# Reading a nanobody interface on a methyltransferase

The surface this nanobody covers is built from helices, strands and loops, with histidines and charged side chains lying among hydrophobic ones. It belongs to a methyltransferase type 11 domain-containing protein from Actinomycetes.

Target sequence: MPARTAYHDDLGDHFARHAADSPYNAYVDRPAMLDLAGDVTGAKILDVGCGAGHYTAELLDRGAEVVGVDGSAALIRHARARTGGRADLRLHDLEEPLDLPDGAFDGALCALVLHHITRRAQLLGELRRVLRPGGWLLISTTHPTADWVHFGDSYFTDEWVDLPVGGPLSIHYQRATLEMFLTEVLSAGFVLERLIEPVPVPSLREVDPAAYEKLTRRPSFVGVRLLRL

Starting nanobody: EVQLVESGGGLVQPGGSLRLSCAASGFKLYAYLMSWVRQAPGKGLEWIGRINSDGIILYNPSLESLVTISRDNSKNTLYLQMNSLRAEDTATYYCARNNEFGPFGGSGFEYWGQGTTVTVSS

Backbone model:
């Protein structure tokens, strides 16, 4: 079955729901990205591709004002329930320009979203526009070395692949090297402050000891903290 | 060690109901995307549905009216309730944990149970 862009139909809802539910999100990416955000008390933060609202809820609990956007009506419904009306959550197609003002945000979080976006340069440009000068952007994505062994015989290809995701569904996904990822981000006019390659928090050992041992030895995600000057 | 053990299969008459269980060990079931799948004799695998860590369930549309997935986190156990069973529901039923690799984390199935056989016959 041909894949469509993430977050636009039943396929997009399926993938976003799956990504938000993974122990890799809960025990690897989310703790690391929230730590990378630092002190967010009183900050106005945009949660890009907020999904079911897990990062939004954590940011709210840490004293941030949060606006969240996601292309999935189903996920926005779950995010509204999770956050209890404490965040401004909007249905928005991330392949379209953001309907948000220039310089409105102190920070933005784009966790495990960018690899689903076709128009990545456009989205990165919009993120730069809506952040105030001196504002920060956090991005996390699948580590380029984590999946190349599933799709081919070379890390150094940018081919599109079809990834089965359960039932009759698949996604159409472009592989990217670390160089491609960083080049796109920096070309959008951001300055790289920090790069992280997260390992799981210790509590994963209690949930799944085998996954904990594997993920302390193999990369899963890459995260970056970027600054708009 | 990750293990999944299905139970509750057996012989049932058409129109009957059956509840299958899947006991998980070596990991906390609530943290993972879990699926039920089945294989009728001589046929390929058919996906029944899945439940995620938030309790959100997605069913194969052709089976949605016939099945209910649930779990009991205190027992680390997944359930499949089947109603109004028909002869074509005769199959071996498996619970499975989705793969933990790739950008979406749920492509295919990494761990499977041994299966439990359901026979629907008058």
């Amino acid at each position: 079955m041909p894949a469509r862009t993430a977050y636009h139909d039943d396929l997009g809802d399926h993938f976003a729901r799956h990504a938000a539910d993974s122990p890799y999100n809960a025990y690897v990416d989310r703790p690391a990205m929230l730590d990378l955000a630092g002190d967010v008390t009183g900050a106005k933060i945009l949660d890009v591709g907020c999904g079911a609202g897990h990062y939004t809820a954590e940011l709210l609990d840490r004293g941030a004002e949060v606006v969240g956007v996601d292309g999935s009506a189903a996920l926005i419904r779950h995010a509204r329930a999770r956050t209890g009306g404490r965040a401004d959550l909007r249905l928005h197609d991330l392949e379209e320009p953001l309907d948000l003002p220039d310089g409105a945000f102190d920070g933005a979080l784009c966790a495990l979203v960018l690899h689903h976006i076709t128009r990545r340069a456009q989205l990165l440009g919009e993120l730069r526009r809506v952040l105030r000068p001196g504002g920060w952007l956090l991005i996390s994505t699948t580590h380029p070395t984590a999946d190349w062994v599933h799709f081919g015989d070379s890390y150094f290809t940018d081919e599109w692949v079809d990834l089965p995701v359960g039932g009759p569904l698949s996604i159409h996904y472009q592989r990217a090297t670390l160089e491609m990822f960083l080049t796109e981000v920096l070309s959008a006019g951001f300055v790289l402050e920090r790069l992280i390659e997260p390992v799981p928090v210790p509590s994963l050992r209690e949930v799944d000891p085998a996954a904990y041992e594997k993920l302390t030895r193999r990369p899963s995600f890459v995260g970056v903290r970027l600054l708009r000057l | 060690e990750v293990q999944l053990v299905e139970s509750g299969g057996g012989l049932v008459q058409p129109g009957g109901s059956l509840r299958l269980s899947c006991a998980a060990s070596g990991f906390k079931l609530y943290a993972y995307l879990m699926s039920w799948v089945r294989q009728a004799p001589g046929k390929g695998l058919e996906w029944i549905g899945r439940i995620n860590s938030d309790g959100i369930i997605l069913y194969n549309p052709s089976l949605e009216s016939l099945v209910t997935i649930s779990r009991d986190n205190s027992k680390n156990t997944l359930y499949l309730q089947m109603n109004s069973l028909r002869a074509e529901d005769t199959a071996t039923y498996y619970c499975a944990r989705n793969n933990e690799f790739g950008p979406f984390g749920g492509s295919g199935f990494e761990y499977w149970g041994q299966g439990t056989t359901v026979t629907v016959s008058s």

All structures and outcomes here are computed predictions about the interface, not measurements. Numbering is sequential along each chain and follows no antibody scheme. Every swap is in the nanobody, whose binding loops are CDR1, CDR2 and CDR3. Each mutant is compared with the baseline, the best design so far.

## 1. R50H + E100D + S107T

What happens when two charged side chains shorten and a serine becomes threonine?

Result: The mutant comes out far ahead in the prediction and becomes the baseline. The nanobody shifts, and its D100 hydrogen-bonds to target S22 while staying against target Y24. Binder H50 loses arginine's bond to target H14, and T107 only grazes the target. No single swap can take the credit.

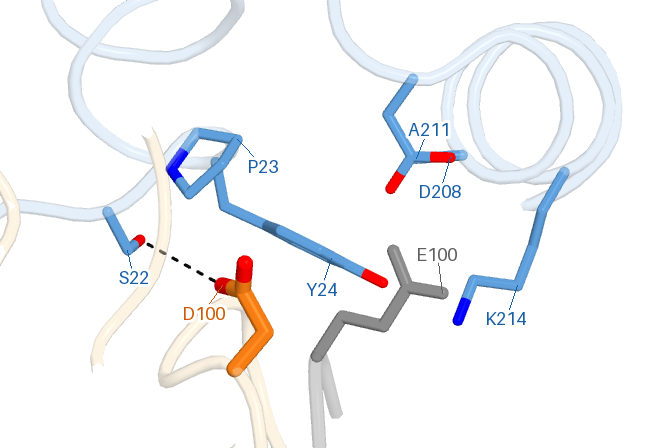
E100D near target S22 and Y24, with the old side chain gray, the new one orange and the target blue. Here and below, any dashes link polar atoms that lie close in one sampled model; only those that persist from model to model count as bonds in the text.

## 2. F101V + G102F + T107I

Can CDR3 move its ring along one position and take an isoleucine?

Result: Binding is less likely, by the model. Binder V101 gives up target A19 and A20 for L163, while the new ring and isoleucine only brush the surface, apparently compensating little.

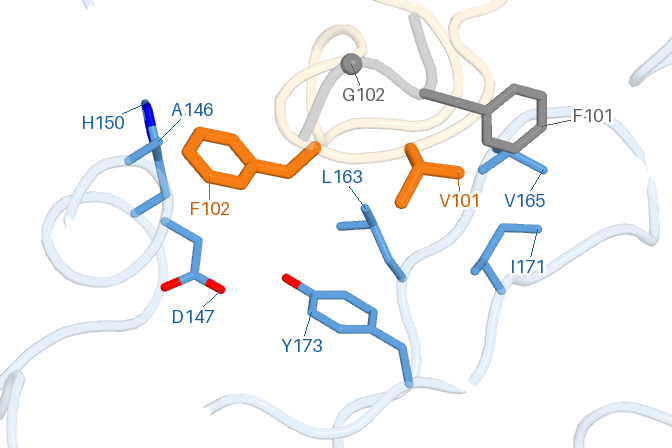
F101V + G102F near target L163, I171 and Y173.

## 3. F27P + Y59N + F101L

What if each loop gives up an aromatic ring?

Result: This mutant falls far behind in the prediction. Binder L101 trades target A20 and I171 for V165, and binder D100 loses its bond to target S22. Proline still meets target D208, and position 59 has no stable contact either way, so effects on the nanobody's own fold remain possible.

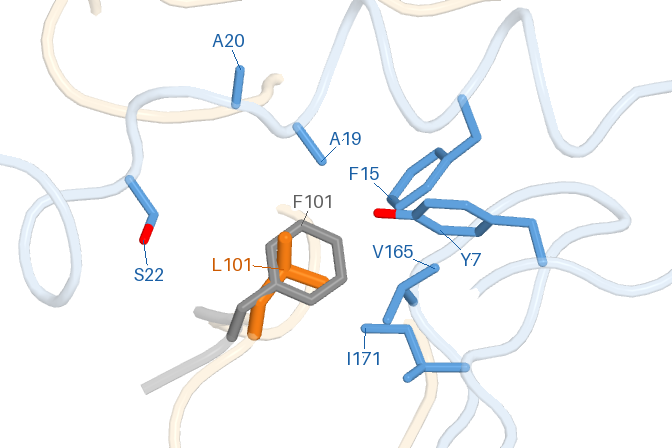
F101L near target A19, A20, V165 and I171.

## 4. G26T + G106E + G108L

Is there room for side chains at three glycines?

Result: The model makes this mutant less likely to bind. Binder L108 settles against target P164, but the other new side chains hardly engage, and framework W47 leaves target P168. The loops may need glycine's flexibility.

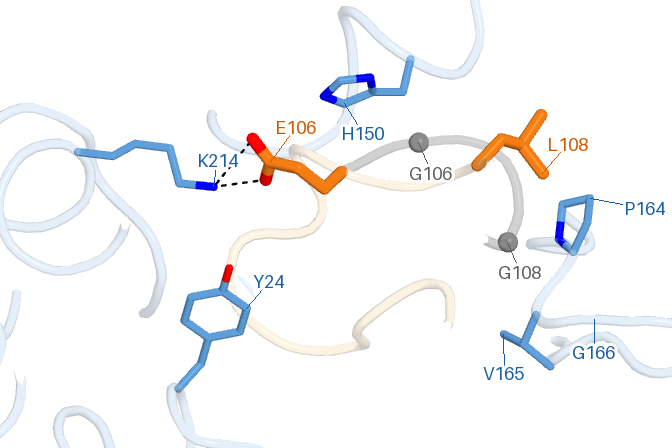
G106E + G108L near target P164 and K214.

## 5. L58D + G108N

How do two more polar side chains fare?

Result: They come out behind in the prediction. Binder D58 hydrogen-bonds to target H14 but gives up leucine's packing against target F15 and H18, perhaps a poor exchange. Binder N108, like the glycine, only skims the target.

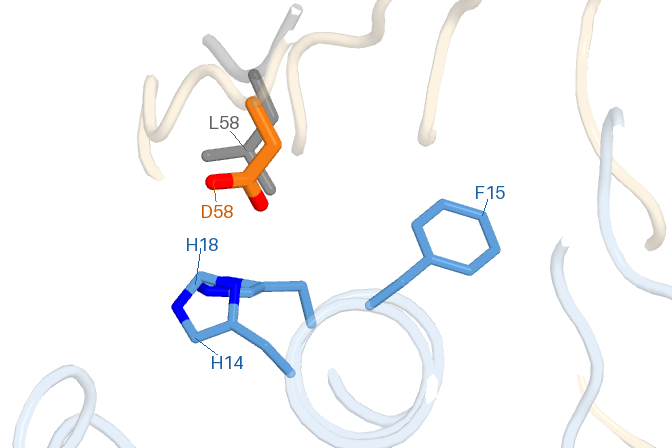
L58D near target H14, F15 and H18.

## 6. I56T + P103M

What do a hydroxyl in CDR2 and a flexible side chain in CDR3 do?

Result: The mutant is more likely to bind, by the model, and both swaps carry forward. Binder T56 leaves target H78 and hydrogen-bonds to R17, while binder M103 keeps only target Y24 among proline's partners. The pose shifts, adding bonds from binder L33 and N52 to target H18 and H14, so the benefit may be spread across the interface.

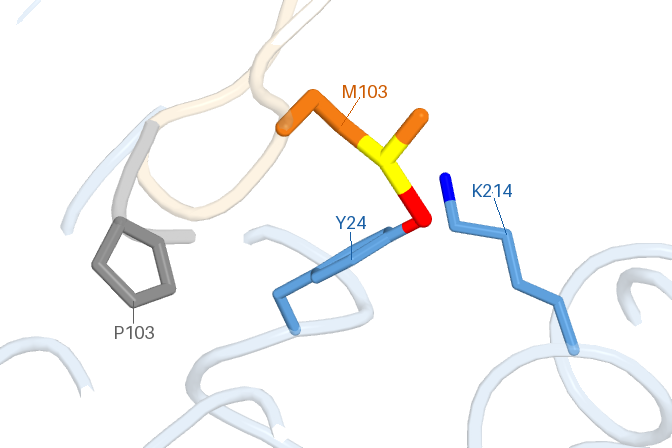
P103M near target Y24 and K214, with the old binder laid onto the new pose.

## 7. K28I + H50R

What if position 28 loses its charge and arginine returns at 50?

Result: The prediction puts this mutant far behind. It cannot be placed reliably, so contacts offer no explanation. In the baseline, binder H50 now bonds to target H14 and rests against L169, where a longer arginine might fit poorly.

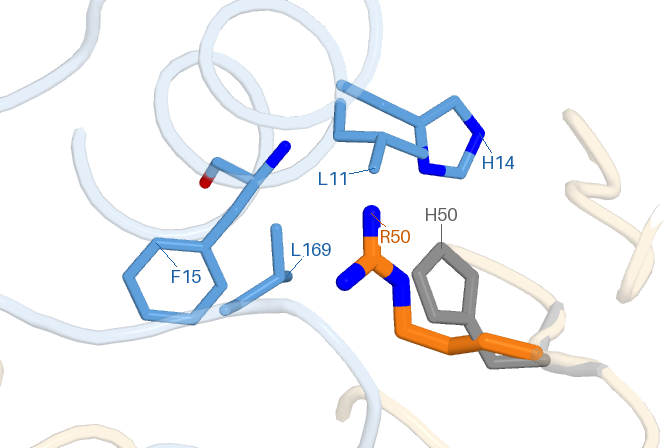
H50R near target H14 and L169, with the mutant laid onto the earlier design's pose.

## 8. F104Y + G108N

Can CDR3 take an added hydroxyl and an amide together?

Result: By the model, the pair is less likely to bind. Binder Y104 leaves phenylalanine's site among target A146, D147, H150, F151 and L163, and binder N108 loses glycine's backbone bond to target G166. Either swap could have displaced the loop.

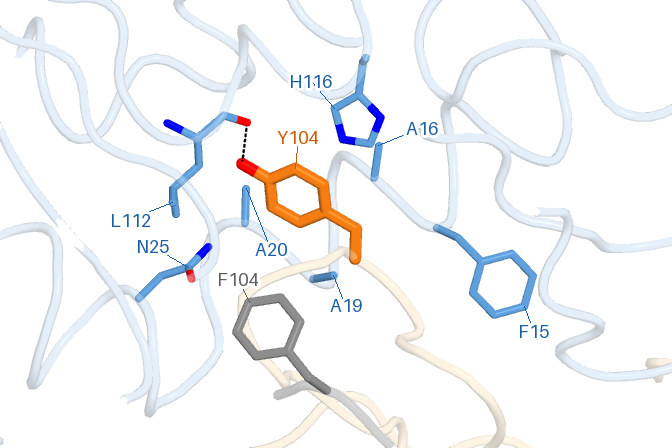
F104Y near target F15, A19 and H116, with the old binder laid onto the new pose.

## 9. G102L + M103W

Does extra bulk in CDR3 matter?

Result: The prediction is about level, and the baseline stays. Binder L102 reaches target S220 and F221, and binder W103 leaves target Y24 for A211 and K214. Losing the bond from binder L33 to target H18 may offset the added packing.

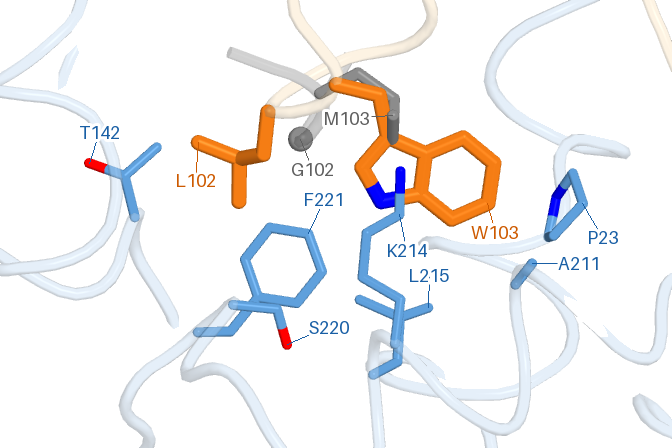
G102L + M103W near target A211, K214, S220 and F221.

## 10. A31V + D54W

What about extra bulk in CDR1 and CDR2?

Result: Binding becomes far less likely, by the model. Binder V31 presses against target P23 and V207, and binder W54 against target R17 and D21, with a hydrogen bond to the latter. Aspartate's salt bridge to target R17 disappears, and may be worth more than these gains.

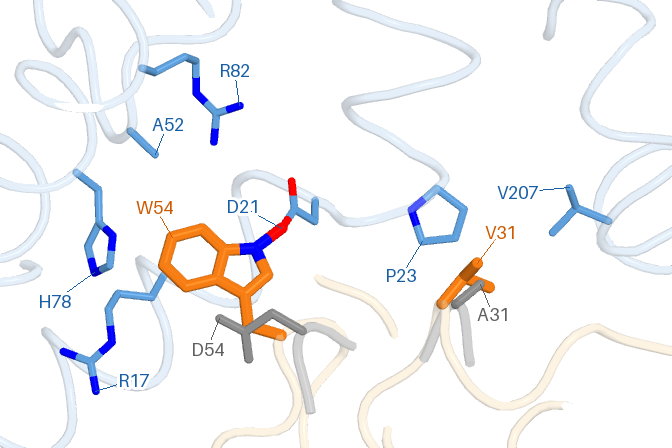
A31V + D54W near target R17, D21, P23 and V207.

## 11. Y32I + I57L + D100I

Can isoleucines replace two polar residues, alongside a leucine at 57?

Result: The mutant lands far behind in the prediction. Binder positions 32 and 100 lose their hydrogen bonds to target D208 and S22, which hydrocarbon side chains cannot supply. Binder L57 finds no lasting contact, and the shifted CDR3 loses bonds to the target backbone.

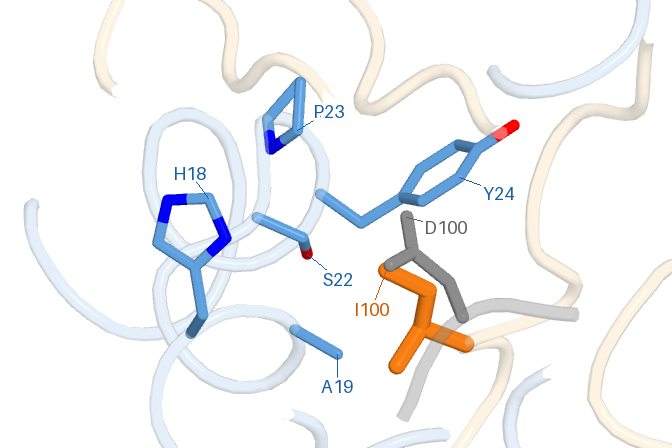
D100I near target S22 and Y24.

## 12. D100E + F104Y

How does tyrosine at 104 behave with glutamate back at 100?

Result: This pair comes out ahead in the prediction and becomes the baseline. The longer binder E100 bonds to both H18 and S22 of the target and lies against its Y24. Binder Y104 now keeps all of phenylalanine's partners, suggesting that mutant 8's trouble comes from G108N or the surrounding sequence.

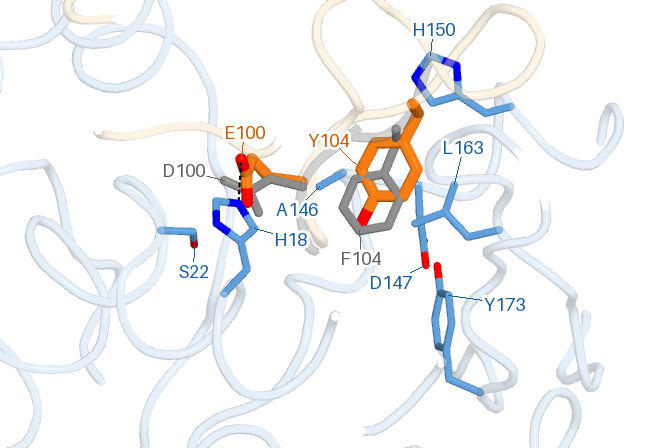
D100E + F104Y near target H18, S22, D147 and H150.

## 13. K28I + F101N + E110D

What follows from removing a lysine, replacing a ring and shortening an acid?

Result: The mutant trails in the prediction. Binder N101 bonds to target Y24 but abandons the largely hydrophobic pocket of target H115, T142, L163, I171, Y173 and F221. Binder D110 loses the salt bridge to target K214, plausibly for lack of reach. Binder I28 keeps lysine's contacts.

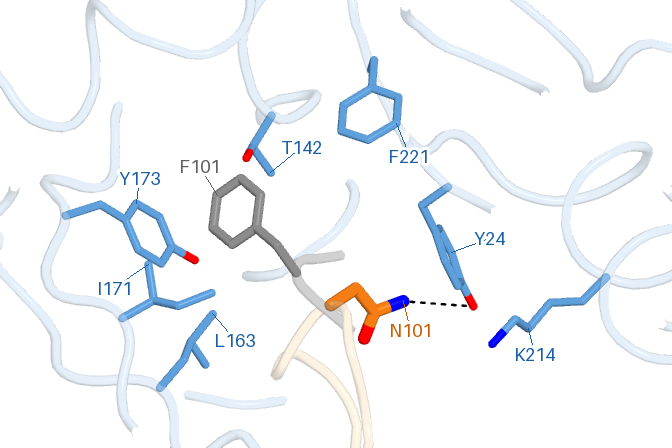
F101N near target Y24, L163, I171 and F221.

## 14. T56I + L58D

Can CDR2 exchange its polar and hydrophobic positions?

Result: The model rates binding less likely. Binder I56 loses the bond to target R17, binder D58 loses leucine's packing against target L11 and H14, and binder H50 also lets go of that histidine.

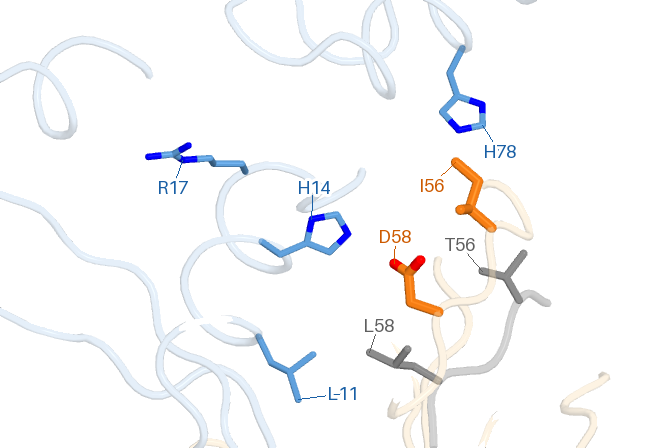
T56I + L58D near target L11, H14, R17 and H78.

## 15. K28I + L33S + T56I

What do two isoleucines and a serine change?

Result: The prediction is roughly unchanged, and the baseline stands. Binder I28 keeps the backbone bond to target V207, while bonds to target H14, R17 and H18 vanish, so contacts do not explain the tie. Tolerance of K28I and T56I here points toward H50R in mutant 7 and L58D in mutant 14, without proving either responsible.

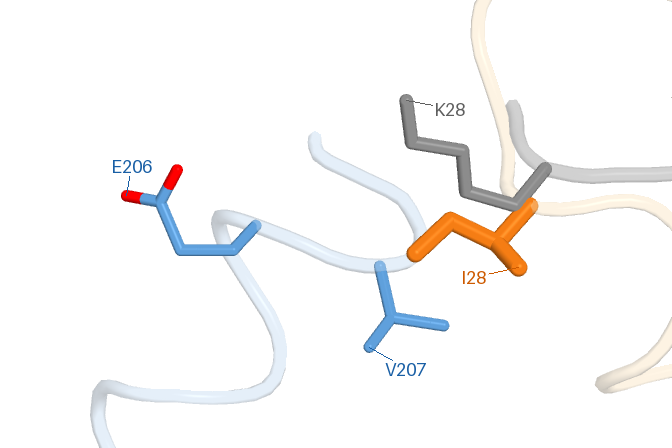
K28I near target E206 and V207.

## What this target wants

The best design is mutant 12, far ahead of the start in the prediction. It carries R50H + I56T + P103M + F104Y + S107T, with position 100 back at glutamate.

Final nanobody: EVQLVESGGGLVQPGGSLRLSCAASGFKLYAYLMSWVRQAPGKGLEWIGHINSDGTILYNPSLESLVTISRDNSKNTLYLQMNSLRAEDTATYYCARNNEFGMYGGTGFEYWGQGTTVTVSS

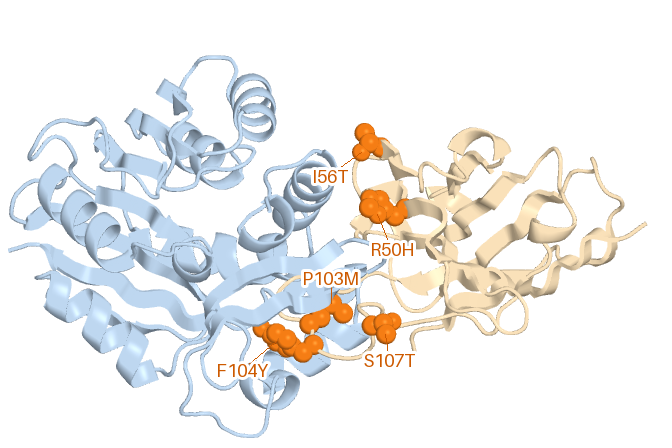
The final complex, with the target pale blue, the binder pale orange and side chains that differ from the start as orange spheres.

Because the swaps come in groups, preferences at single positions are inferences. In CDR3, the predictions favor aromatic rings at 101, in the pocket around target I171 and F221, and at 104, against target H150 and F151. They favor glutamates at 100, reaching target H18 and S22, and at 110, pairing with target K214. Glycine suits position 108, where the two backbones meet.

Elsewhere they favor binder Y32 bonded to target D208, which also pairs with binder R97. Along the target helix bearing H14 and R17, they favor a binder with histidine at 50, aspartate at 54 and leucine at 58. Binder positions 28, 33, 56, 102 and 103 appear more forgiving. The predictions argue against shrinking 101, charging 58, enlarging 108, or trading the polar groups at 32, 54 and 100 for hydrophobic side chains.